# Design review: a nanobody against the phosphatase DDB_G0283417

The target is the probable dual specificity protein phosphatase DDB_G0283417 from Dictyostelium; the sequence shown may be one domain of it. Enzymes of this family remove phosphate from tyrosine as well as serine or threonine.

Target sequence: MVNLEELSLKRNNMKRTETTFTDISGKRYQVANINEENSESNRIELNRTSGFVIDTKPDDLSHKIEIIIPQSILNNNNNNYESINLYIGSQDAAFNKLDLQLKNIKSILNVGIGINNLFTKENSDINDGFIINYCNVEIFDDVNFNIIEKFDKCFEFIDSNIGGVENNGILVHCNAGVSRSATILISYLMKKLKIPLSLSLEILKSSRPQCKPNQGFLKQLEIFEKELLF

The binder is a nanobody of 117 residues, numbered straight along the chain rather than by an antibody scheme.

Starting nanobody sequence: QVQLQESGGGLVQPGGSLRLSCAASGSTISSSSVGWYRQAPGKQREPVAISLSDGELYYAEPVKGRFTISRDNAQNKVYLQMNSLKPEDTAVYYCWLFSPRRRELSWGQGTQVTVSS

Folding the sequences together gives this model.
């Protein structure tokens, strides 16, 4: 039973002093962007789902899109298998130098808003020579934003930088790694693998369950599906 | 690792029928999304029929009403019944399986279907 008195007590203990202690401070200073102030309801849901929602640390790790494809499908040769070295994450994953290095990520497609690129050539001396190849495509997480117009630029960057003789990895990220970057990767898999939207979404969620394109992006993905398959 | 083996292809006259079979090992099809793609010479791979893990079915427009995808969970097999075959259906047909548990999209080696007089 959800105990409304417990909920009320937590809220009352903070109600008079009110900081939506949601820890605006943590969110505000993180990105100098808007903050998600409704964490109190999230904290309540966190308590009910028990601790696993306390995954702040894991959100600084990218998630590999685990697809094993026979080489014969990719380039029409033998039956060897090849893994696509493609990752999704939040802005925190894009800042995690150790994680990027361990996964051989050499390129980052930044589709968020207001997120600095940390590992540029200009900053290489303070990053011990670690350099990432960046592409920035600003996408607003807004149901009315025309994301289809951004697909070609995103796809060209991914195709130009993934794999090769070095088997280079790519991280695609936005601010939270939930809607914008997910939409770009869903559309990319649909085009690359010639699969329907429903399957591409299932594949992405198997790697990062919190992925959830906004409803406007889902509608645009349906339009894209018709252009690709029908 | 998931392995897929197609069978049932061959030469058939226009208007004929074939039933393709795909035997899966390393994953159960009942919890997977499965389907058939085809590739004609010089053309890109195209979807034919898809059965999603939740039971939702998709058919490409050129095959709607003529082809039927089905499953045999007990034998762990996927079928494609192809009726009223046309020369345009000539292709290598591949089965595929996506296992959410294994996070693996697997394809078979393909089976040739040739429709000609």
């Amino acid at each position: 039973m959800v105990n409304l008195e417990e909920l009320s007590l937590k809220r009352n203990n903070m109600k008079r002093t009110e900081t939506t202690f949601t820890d605006i401070s943590g969110k505000r200073y993180q990105v100098a962007n808007i903050n998600e102030e409704n964490s109190e309801s999230n904290r309540i849901e966190l308590n009910r789902t028990s601790g696993f929602v306390i995954d702040t640390k894991p959100d600084d790790l990218s998630h590999k899109i685990e697809i094993i494809i026979p080489q014969s499908i990719l380039n029409n040769n033998n039956n060897n298998y090849e893994s696509i070295n493609l990752y999704i994450g939040s802005q925190d994953a894009a800042f995690n130098k150790l994680d990027l290095q361990l996964k051989n990520i050499k390129s980052i497609l930044n589709v968020g808003i207001g997120i600095n690129n940390l590992f540029t050539k200009e900053n290489s001396d303070i990053n011990d020579g670690f350099i990432i190849n960046y592409c920035n495509v600003e996408i607003f997480d807004d149901v009315n934003f025309n994301i289809i117009e951004k697909f070609d630029k995103c796809f060209e960057f991914i195709d130009s930088n993934i794999g090769g003789v070095e088997n280079n990895g790519i991280l695609v990220h936005c601010n939270a790694g939930v809607s914008r970057s997910a939409t770009i990767l869903i559309s990319y898999l649909m085009k690359k693998l010639k699969i329907p939207l429903s399957l591409s979404l299932e594949i992405l969620k198997s790697s990062r369950p919190q992925c959830k394109p906004n409803q406007g992006f889902l509608k645009q993905l349906e339009i894209f599906e018709k252009e690709l398959l029908f | 690792q998931v392995q897929l083996q197609e069978s049932g292809g061959g030469l058939v006259q226009p208007g004929g029928s074939l039933r393709l079979s795909c035997a899966a090992s390393g994953s159960t099809i009942s919890s997977s999304s499965v389907g058939w793609y085809r590739q004609a010479p010089g053309k890109q791979r195209e979807p034919v029929a898809i059965s999603l893990s939740d039971g939702e079915l998709y058919y490409a427009e050129p095959v709607k009403g003529r082809f039927t995808i089905s499953r045999d969970n007990a034998q762990n097999k996927v079928y494609l019944q192809m009726n009223s075959l046309k020369p345009e259906d000539t292709a290598v047909y591949y089965c595929w399986l996506f296992s959410p548990r294994r996070r693996e999209l697997s394809w078979g080696q393909g089976t040739q279907v040739t429709v000609s007089s």

The site poses a mixed chemical problem. A target strand offers greasy Ile67, Ile68 and Pro70, but also the acid Glu66. Beside it, a helix carries Leu199 and Ile203 along with Glu202 and Ser206, and a loop adds Lys194, Ile195 and Pro196. A binder has to cover the greasy patches without stranding the charges between them. The structures here are models, and whether each change helped, hurt or made no difference was likewise computed, not measured.

## R103S + E104R

Both replacements sat in CDR3 of the starting design, the first baseline. Arg103 packed against target Glu66 and Ser206, while Glu104 lay against Ile68. The variant exchanged a long charged side chain for a small polar one and turned an acid into a base.

The pair is predicted to be neutral, so the baseline stayed as it was. The variant's pose was too uncertain to read new contacts from. Any gain from placing a positive charge near Glu66 may have been offset by the loss of Arg103, but the pair cannot separate the two.

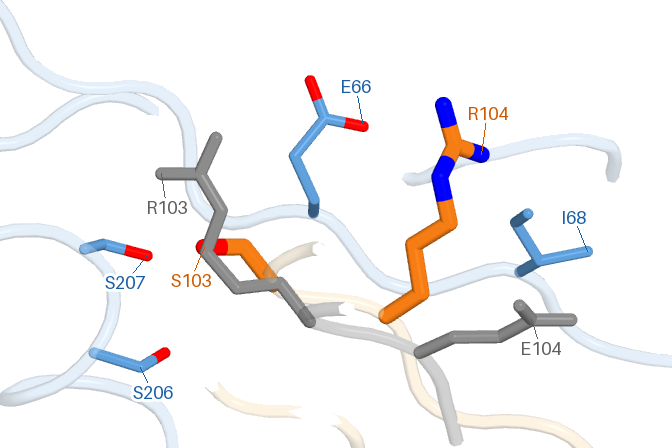
R103S + E104R near target Glu66, Ile68, Ser206 and Ser207, with the old side chains gray, the new ones orange and the target's residues blue. In every panel, a dashed line is a polar contact in that particular model; a bond that most other predictions lack is treated as absent in the text.

## R103L + L105Y

This variant again replaced Arg103, with its contacts to Glu66 and Ser206, this time with a greasy leucine. Further along CDR3, Leu105, which packed on target Ile67, became the larger, aromatic tyrosine.

It is expected to be a weaker binder, and the starting design remained the baseline. No reliable pose emerged to show where the new side chains went. The bulk of Tyr105 may have been hard to place, though Leu103 could equally be at fault.

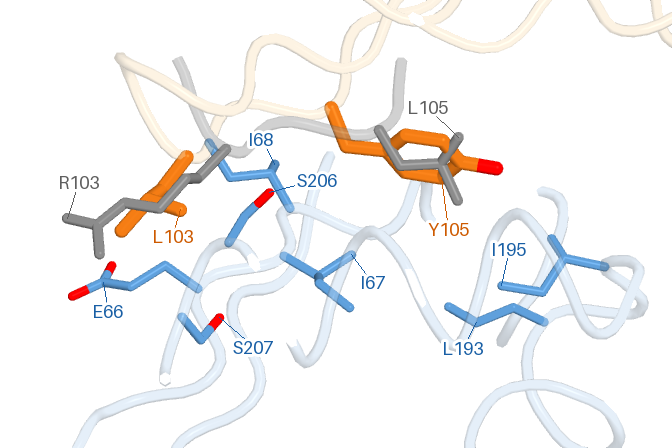
R103L + L105Y, with target Glu66, Ile67, Ile68, Leu193, Ile195, Ser206 and Ser207 drawn.

## L105P

Here Leu105 was replaced alone. The same contact with target Ile67 was at stake, and proline offers a smaller greasy surface on a more rigid backbone.

The modelled interaction gets weaker, and the replacement was not kept. The new contacts could not be modelled with confidence. With a single change the loss belongs to this position, and proline's stiffness is a plausible reason.

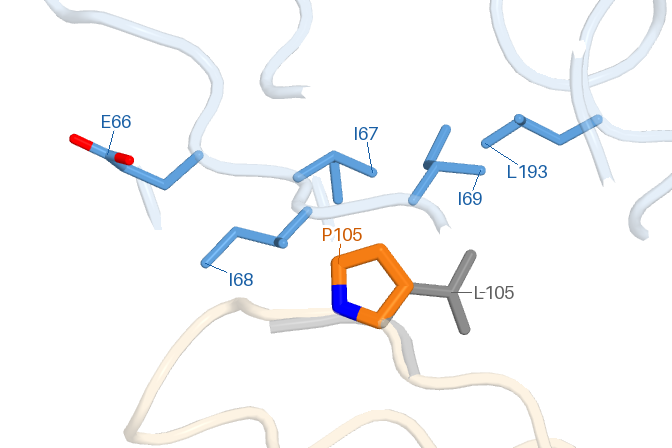
L105P laid onto the earlier design's pose, with target Glu66, Ile67, Ile68, Ile69 and Leu193 drawn.

## S33R + L52F

These replacements moved to the other loops. Ser33 in CDR1 hydrogen-bonded to target Glu202, and Leu52 in CDR2 only grazed Ser198 and Leu199. Arginine brought length and positive charge; phenylalanine brought an aromatic ring.

The variant is computed to be unfavorable, leaving the baseline unchanged. Its pose was not dependable. Opposite charges would favor Arg33 near Glu202, so charge alone does not explain the result; the added bulk at both positions may have been difficult to fit.

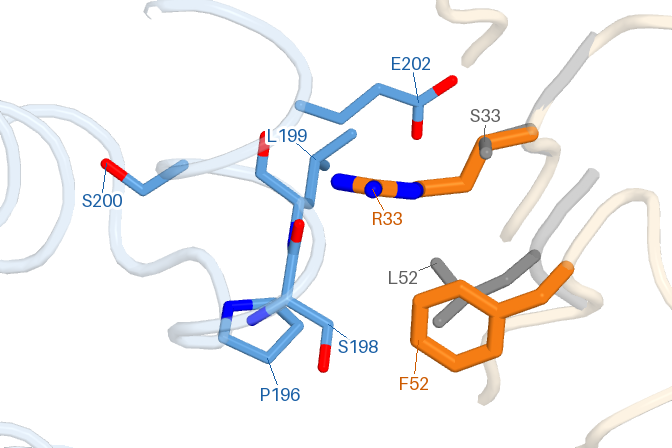
S33R + L52F laid onto the earlier design's pose, with target Pro196, Ser198, Leu199, Ser200 and Glu202 drawn.

## R103I

Arg103 was now replaced alone, by isoleucine. The old side chain touched Glu66 and Ser206; the new one is shorter, uncharged and greasy.

This replacement is predicted to be beneficial, and it was carried forward into a new baseline. Ile103 packed on target Ser206 and Ser207. Elsewhere, the binder's Tyr94 gained packing on Ile73, while Glu104 lost its contact with Ile68. A compact, uncharged side chain may suit this spot better than arginine.

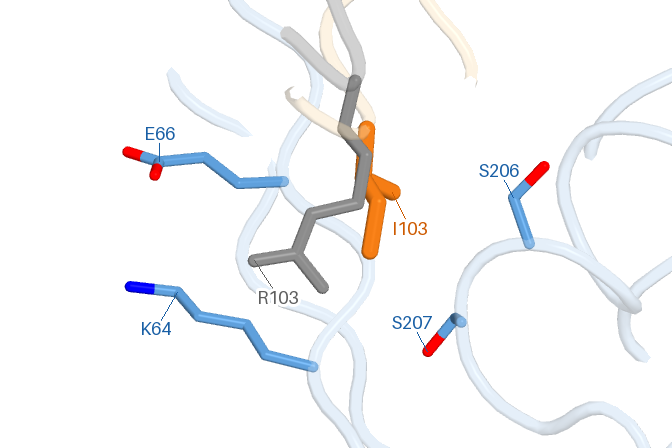
R103I, with target Lys64, Glu66, Ser206 and Ser207 drawn.

## S33G + I103Y

Glycine at position 33 removed the side chain that hydrogen-bonded to target Glu202. At the same time the newly placed Ile103, packed on Ser206 and Ser207, became tyrosine.

The variant is expected to be a much weaker binder, and neither replacement was kept. It gave no trustworthy pose. Glycine cannot make the serine side chain's hydrogen bond, which may account for part of the loss, but the larger Tyr103 is just as open to suspicion.

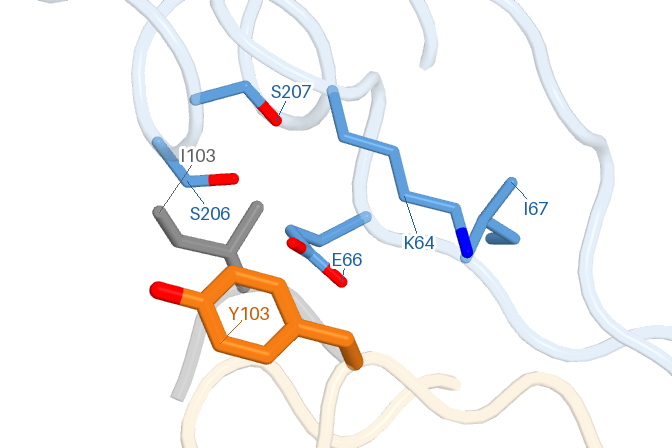
I103Y from this variant, with target Lys64, Glu66, Ile67, Ser206 and Ser207 drawn.

## F98L + L105I

Both positions are in CDR3. Phe98 packed on target Glu202, Ile203 and Ser206, and Leu105 on Ile67 and Leu193. Each replacement stayed greasy, but the first gave up an aromatic ring and the second moved the branch of the side chain.

The modelled interaction gets much weaker, so the baseline with Ile103 stood. The new contacts remained unclear. Leucine lacks the broad, flat face of phenylalanine, a possible reason, although the change at 105 may have contributed.

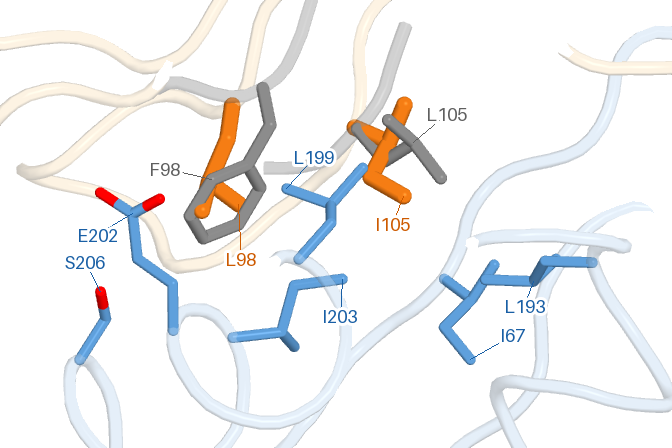
F98L + L105I, with target Ile67, Leu193, Leu199, Glu202, Ile203 and Ser206 drawn.

## L52I + E104R

Leu52 in CDR2 packed on target Leu199. Glu104 in CDR3 had no steady partner on the target in this baseline. The variant made a subtle change of shape at the first and reversed the charge at the second.

Together they are computed to be favorable, and both joined the baseline. Ile52 kept the packing on Leu199, while Arg104 formed a salt bridge with target Glu66 and packed on Ile68. The pairing of opposite charges is a reasonable explanation, though the share due to Ile52 is unknown.

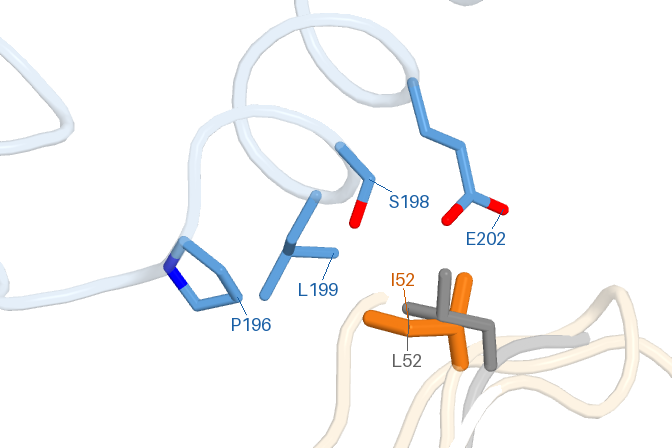
L52I from this variant, with target Pro196, Ser198, Leu199 and Glu202 drawn.

## F98Q + R104D

Phe98 still packed on target Glu202, Ile203 and Ser206, and Arg104 held its salt bridge with Glu66. Glutamine made the first position polar; aspartate turned the second negative.

The variant is predicted to be strongly deleterious, and the baseline did not change. No pose was firm enough to interpret. An acid at 104 would be expected to repel Glu66, and glutamine is a poor substitute for a greasy ring; either could have done the damage.

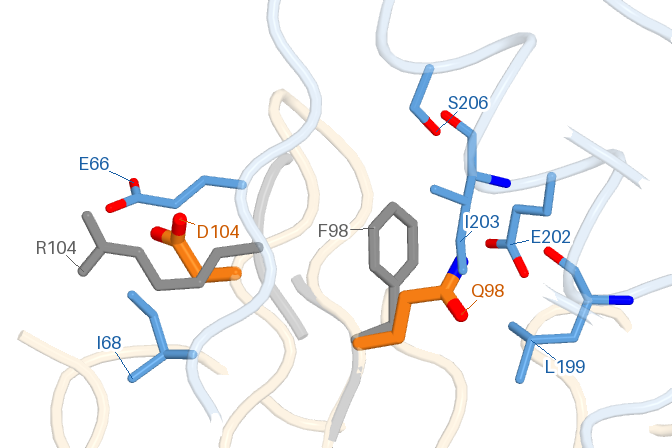
F98Q + R104D laid onto the earlier design's pose, with target Glu66, Ile68, Leu199, Glu202, Ile203 and Ser206 drawn.

## I50L + L105M

Ile50 in CDR2 packed on target Pro196. Leu105 packed on Leu193, and its backbone hydrogen-bonded to the backbone of Ile68. Both replacements preserved greasy character while changing shape, with methionine the more flexible.

The variant is expected to be a far stronger binder, and both replacements were carried forward. Leu50 stayed on Pro196, and Met105 reached Ile67, Leu193 and Ile203. The binder's Arg45 gained packing on Pro70, and Trp107 a hydrogen bond to the backbone of Ile68; packing by Tyr94 and Trp107 on Ile73, and by Arg104 on Ile68, was lost. Methionine's flexibility may have helped it cover more greasy surface, but the pair shares the credit.

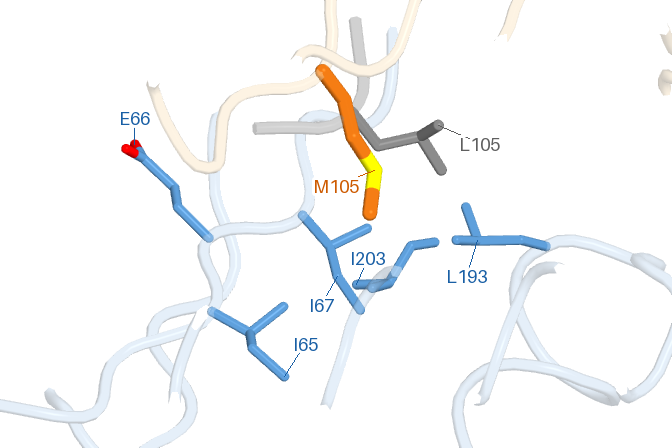
L105M from this variant, with target Ile65, Glu66, Ile67, Leu193 and Ile203 drawn.

## D54S + R102L

Neither old residue, Asp54 in CDR2 nor Arg102 in CDR3, made steady contact with the target. The variant removed a charge at each position.

It is predicted to be beneficial, and both replacements entered the baseline. Ser54 came only marginally near Glu202, and Leu102 still had no steady contact. Elsewhere Leu50 gained packing on Ile195, and Tyr58 on Leu229. Losing a negative charge in the neighborhood of Glu202 may have helped, but the direct contacts explain little.

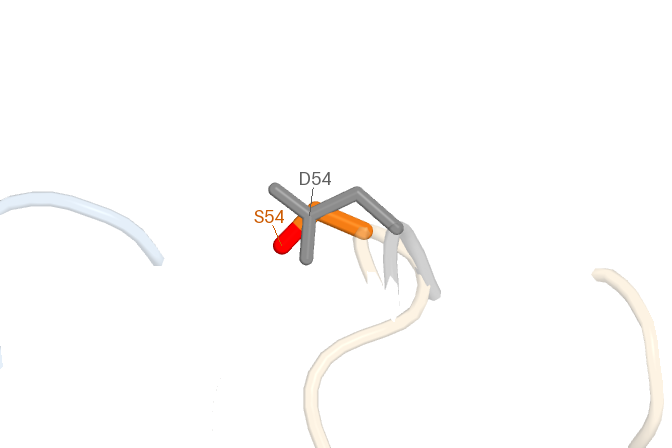
D54S from this variant, where no target residue is close enough to be drawn.

## L50I

Leu50 was replaced alone, returning isoleucine to a position where leucine now packed on target Ile195 and Pro196.

The modelled interaction gets much weaker, so Leu50 was retained. Ile50 touched the same two residues, but the pose shifted: Arg45 gave up Pro70 and Tyr81, including a hydrogen bond to the latter, for packing on Ile73 and a backbone hydrogen bond to Lys194. Tyr37 gained a hydrogen bond to the backbone of Lys194. The difference in side-chain shape may have driven the shift; the contacts at 50 alone do not explain the loss.

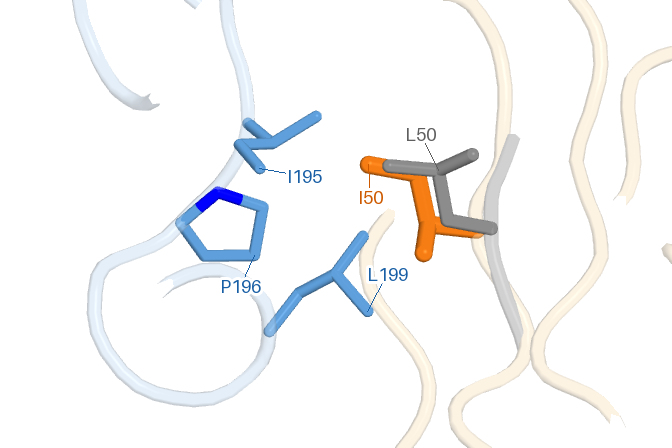
L50I, with target Ile195, Pro196 and Leu199 drawn.

## I52Q + I103V

Ile52 packed on target Leu199, and Ile103 on Ser206 and Ser207. Glutamine introduced polarity in CDR2; valine trimmed a greasy side chain in CDR3.

The variant is computed to be unfavorable, and the baseline was left alone. Yet Gln52 hydrogen-bonded to Ser198 and Glu202 while packing on Ser198 and Leu199, and Val103 added Ile65 and a backbone hydrogen bond with Glu66. In a shifted pose, Arg45 again left Pro70 and Tyr81 for Ile73 and Lys194, and Leu50 reached Leu199. The extra contacts do not explain the loss; the cost of burying a polar side chain is one possibility.

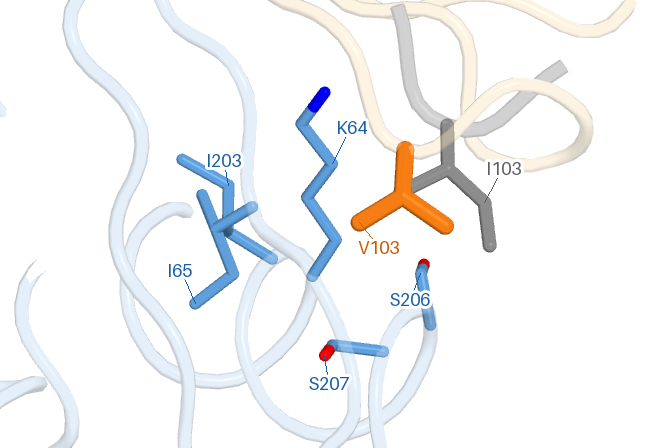
I103V from this variant, with target Lys64, Ile65, Ile203, Ser206 and Ser207 drawn.

## Y58D + I103L

Tyr58 in CDR2 packed on target Pro196 and Leu229. Aspartate replaced that ring with a small acid, while leucine took the place of Ile103 against Ser206 and Ser207.

This variant is expected to be a much weaker binder, and neither replacement was adopted. Asp58 merely skimmed Ser198, whereas Leu103 kept both serine contacts. The pose moved, Tyr37 gained contacts with Lys194 and Ile195, and Arg45 lost Pro70 and Tyr81. A small charged side chain cannot match tyrosine's greasy coverage, a likely factor, though Leu103 is not cleared.

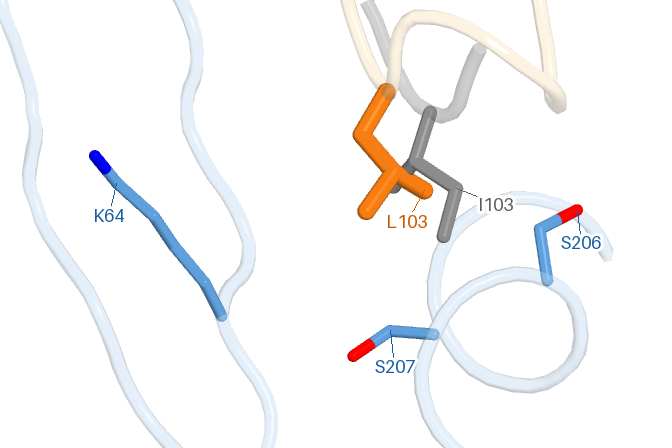
I103L from this variant, with target Lys64, Ser206 and Ser207 drawn.

## L50N

Once more Leu50 was replaced alone. Asparagine put a polar group where leucine packed on target Ile195 and Pro196.

It is predicted to be strongly deleterious, and the baseline kept its leucine. Asn50 had only a marginal contact with Pro196. In the shifted pose Tyr37 met Leu193 and the backbone of Lys194, while Arg45 exchanged Pro70 and Tyr81 for Ile73. Asparagine's polarity probably suits this greasy pocket edge poorly.

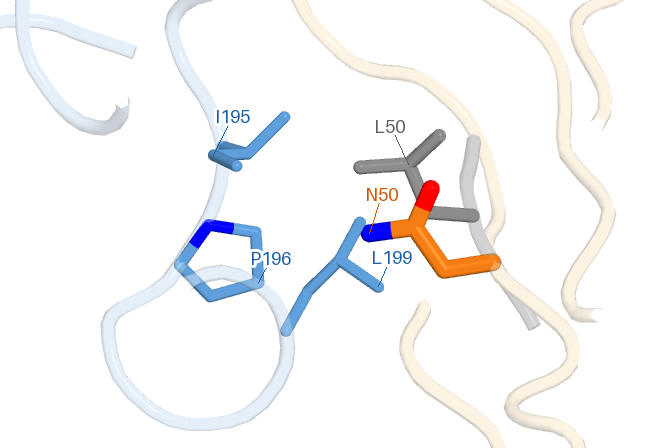
L50N, with target Ile195, Pro196 and Leu199 drawn.

## L50R + P100H

Leu50, on target Ile195 and Pro196, became a long, charged arginine. Pro100 in CDR3, which had only slight contact with Glu202 and Ser206, became histidine.

The modelled interaction gets much weaker, and neither replacement was kept. Arg50 found no steady partner. His100 hydrogen-bonded to Glu202 and Ser206, and Ile103 gained Ile65 and a backbone hydrogen bond with Glu66, but Arg45 again lost Pro70 and Tyr81. The loss of greasy packing at 50 may outweigh the new polar contacts.

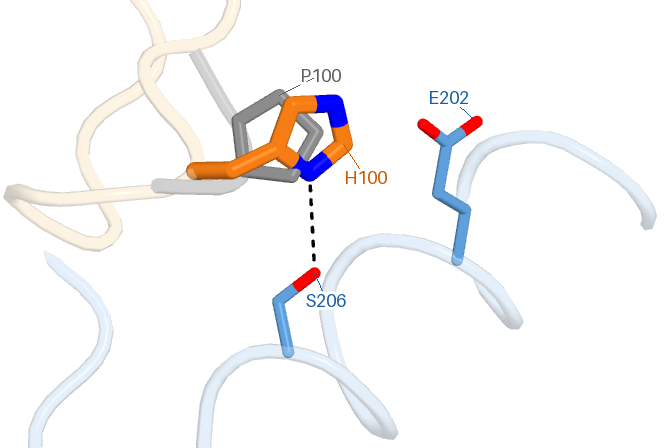
P100H from this variant, with target Glu202 and Ser206 drawn.

## The final design

The best design overall is the baseline reached with D54S + R102L. It carries I50L, L52I, D54S, R102L, R103I, E104R and L105M, and is predicted to bind far better than the starting nanobody.

Final nanobody sequence: QVQLQESGGGLVQPGGSLRLSCAASGSTISSSSVGWYRQAPGKQREPVALSISSGELYYAEPVKGRFTISRDNAQNKVYLQMNSLKPEDTAVYYCWLFSPRLIRMSWGQGTQVTVSS

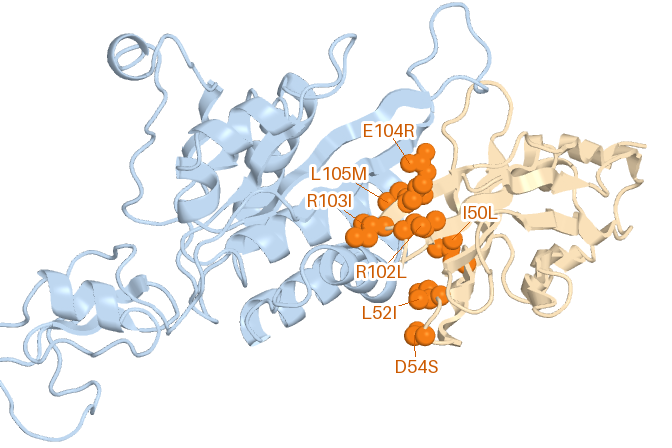
The whole final complex, with the target pale blue, the binder pale orange and the side chains that differ from the start as orange spheres.

## What this target wants from a binder

The predictions favor a greasy core with polar contacts around it. Position 50 gives the clearest lesson: leucine covers Ile195 and Pro196, and both isoleucine and asparagine, tried alone, brought large predicted losses. Arginine there also failed, though alongside P100H. Nearby, Tyr58 covers Pro196 and Leu229, and a small acid looks unwise in its place.

In CDR3, Phe98 packs on Ile203 and Ser206, and both variants that removed its ring lost heavily, each with a second change. Position 103 favors isoleucine over arginine; serine, leucine, tyrosine and valine brought no gain, but were never tested alone. Position 105 wants a flexible greasy side chain facing Ile67 and Leu193. Methionine came with a large gain shared with I50L, while proline alone was unfavorable.

Polar contacts matter at the edges. Ser33 and Ser53 hydrogen-bond to Glu202, and keeping Ser33 is the cautious choice. Ile52 suits Leu199, and the hydrogen bonds of its glutamine replacement did not rescue that variant. A positive charge at 104 seems preferable to a negative one near Glu66, but the salt bridge is absent from the final model's main contacts, so its value is uncertain. The benefit of Ser54 and Leu102 is likewise unassigned.

Finally, Arg45 deserves protection: its contacts with Pro70 and Tyr81 vanished in every variant whose pose was seen to shift, all of them predicted to be worse. New contacts are therefore a poor guide if gaining them moves the whole binder.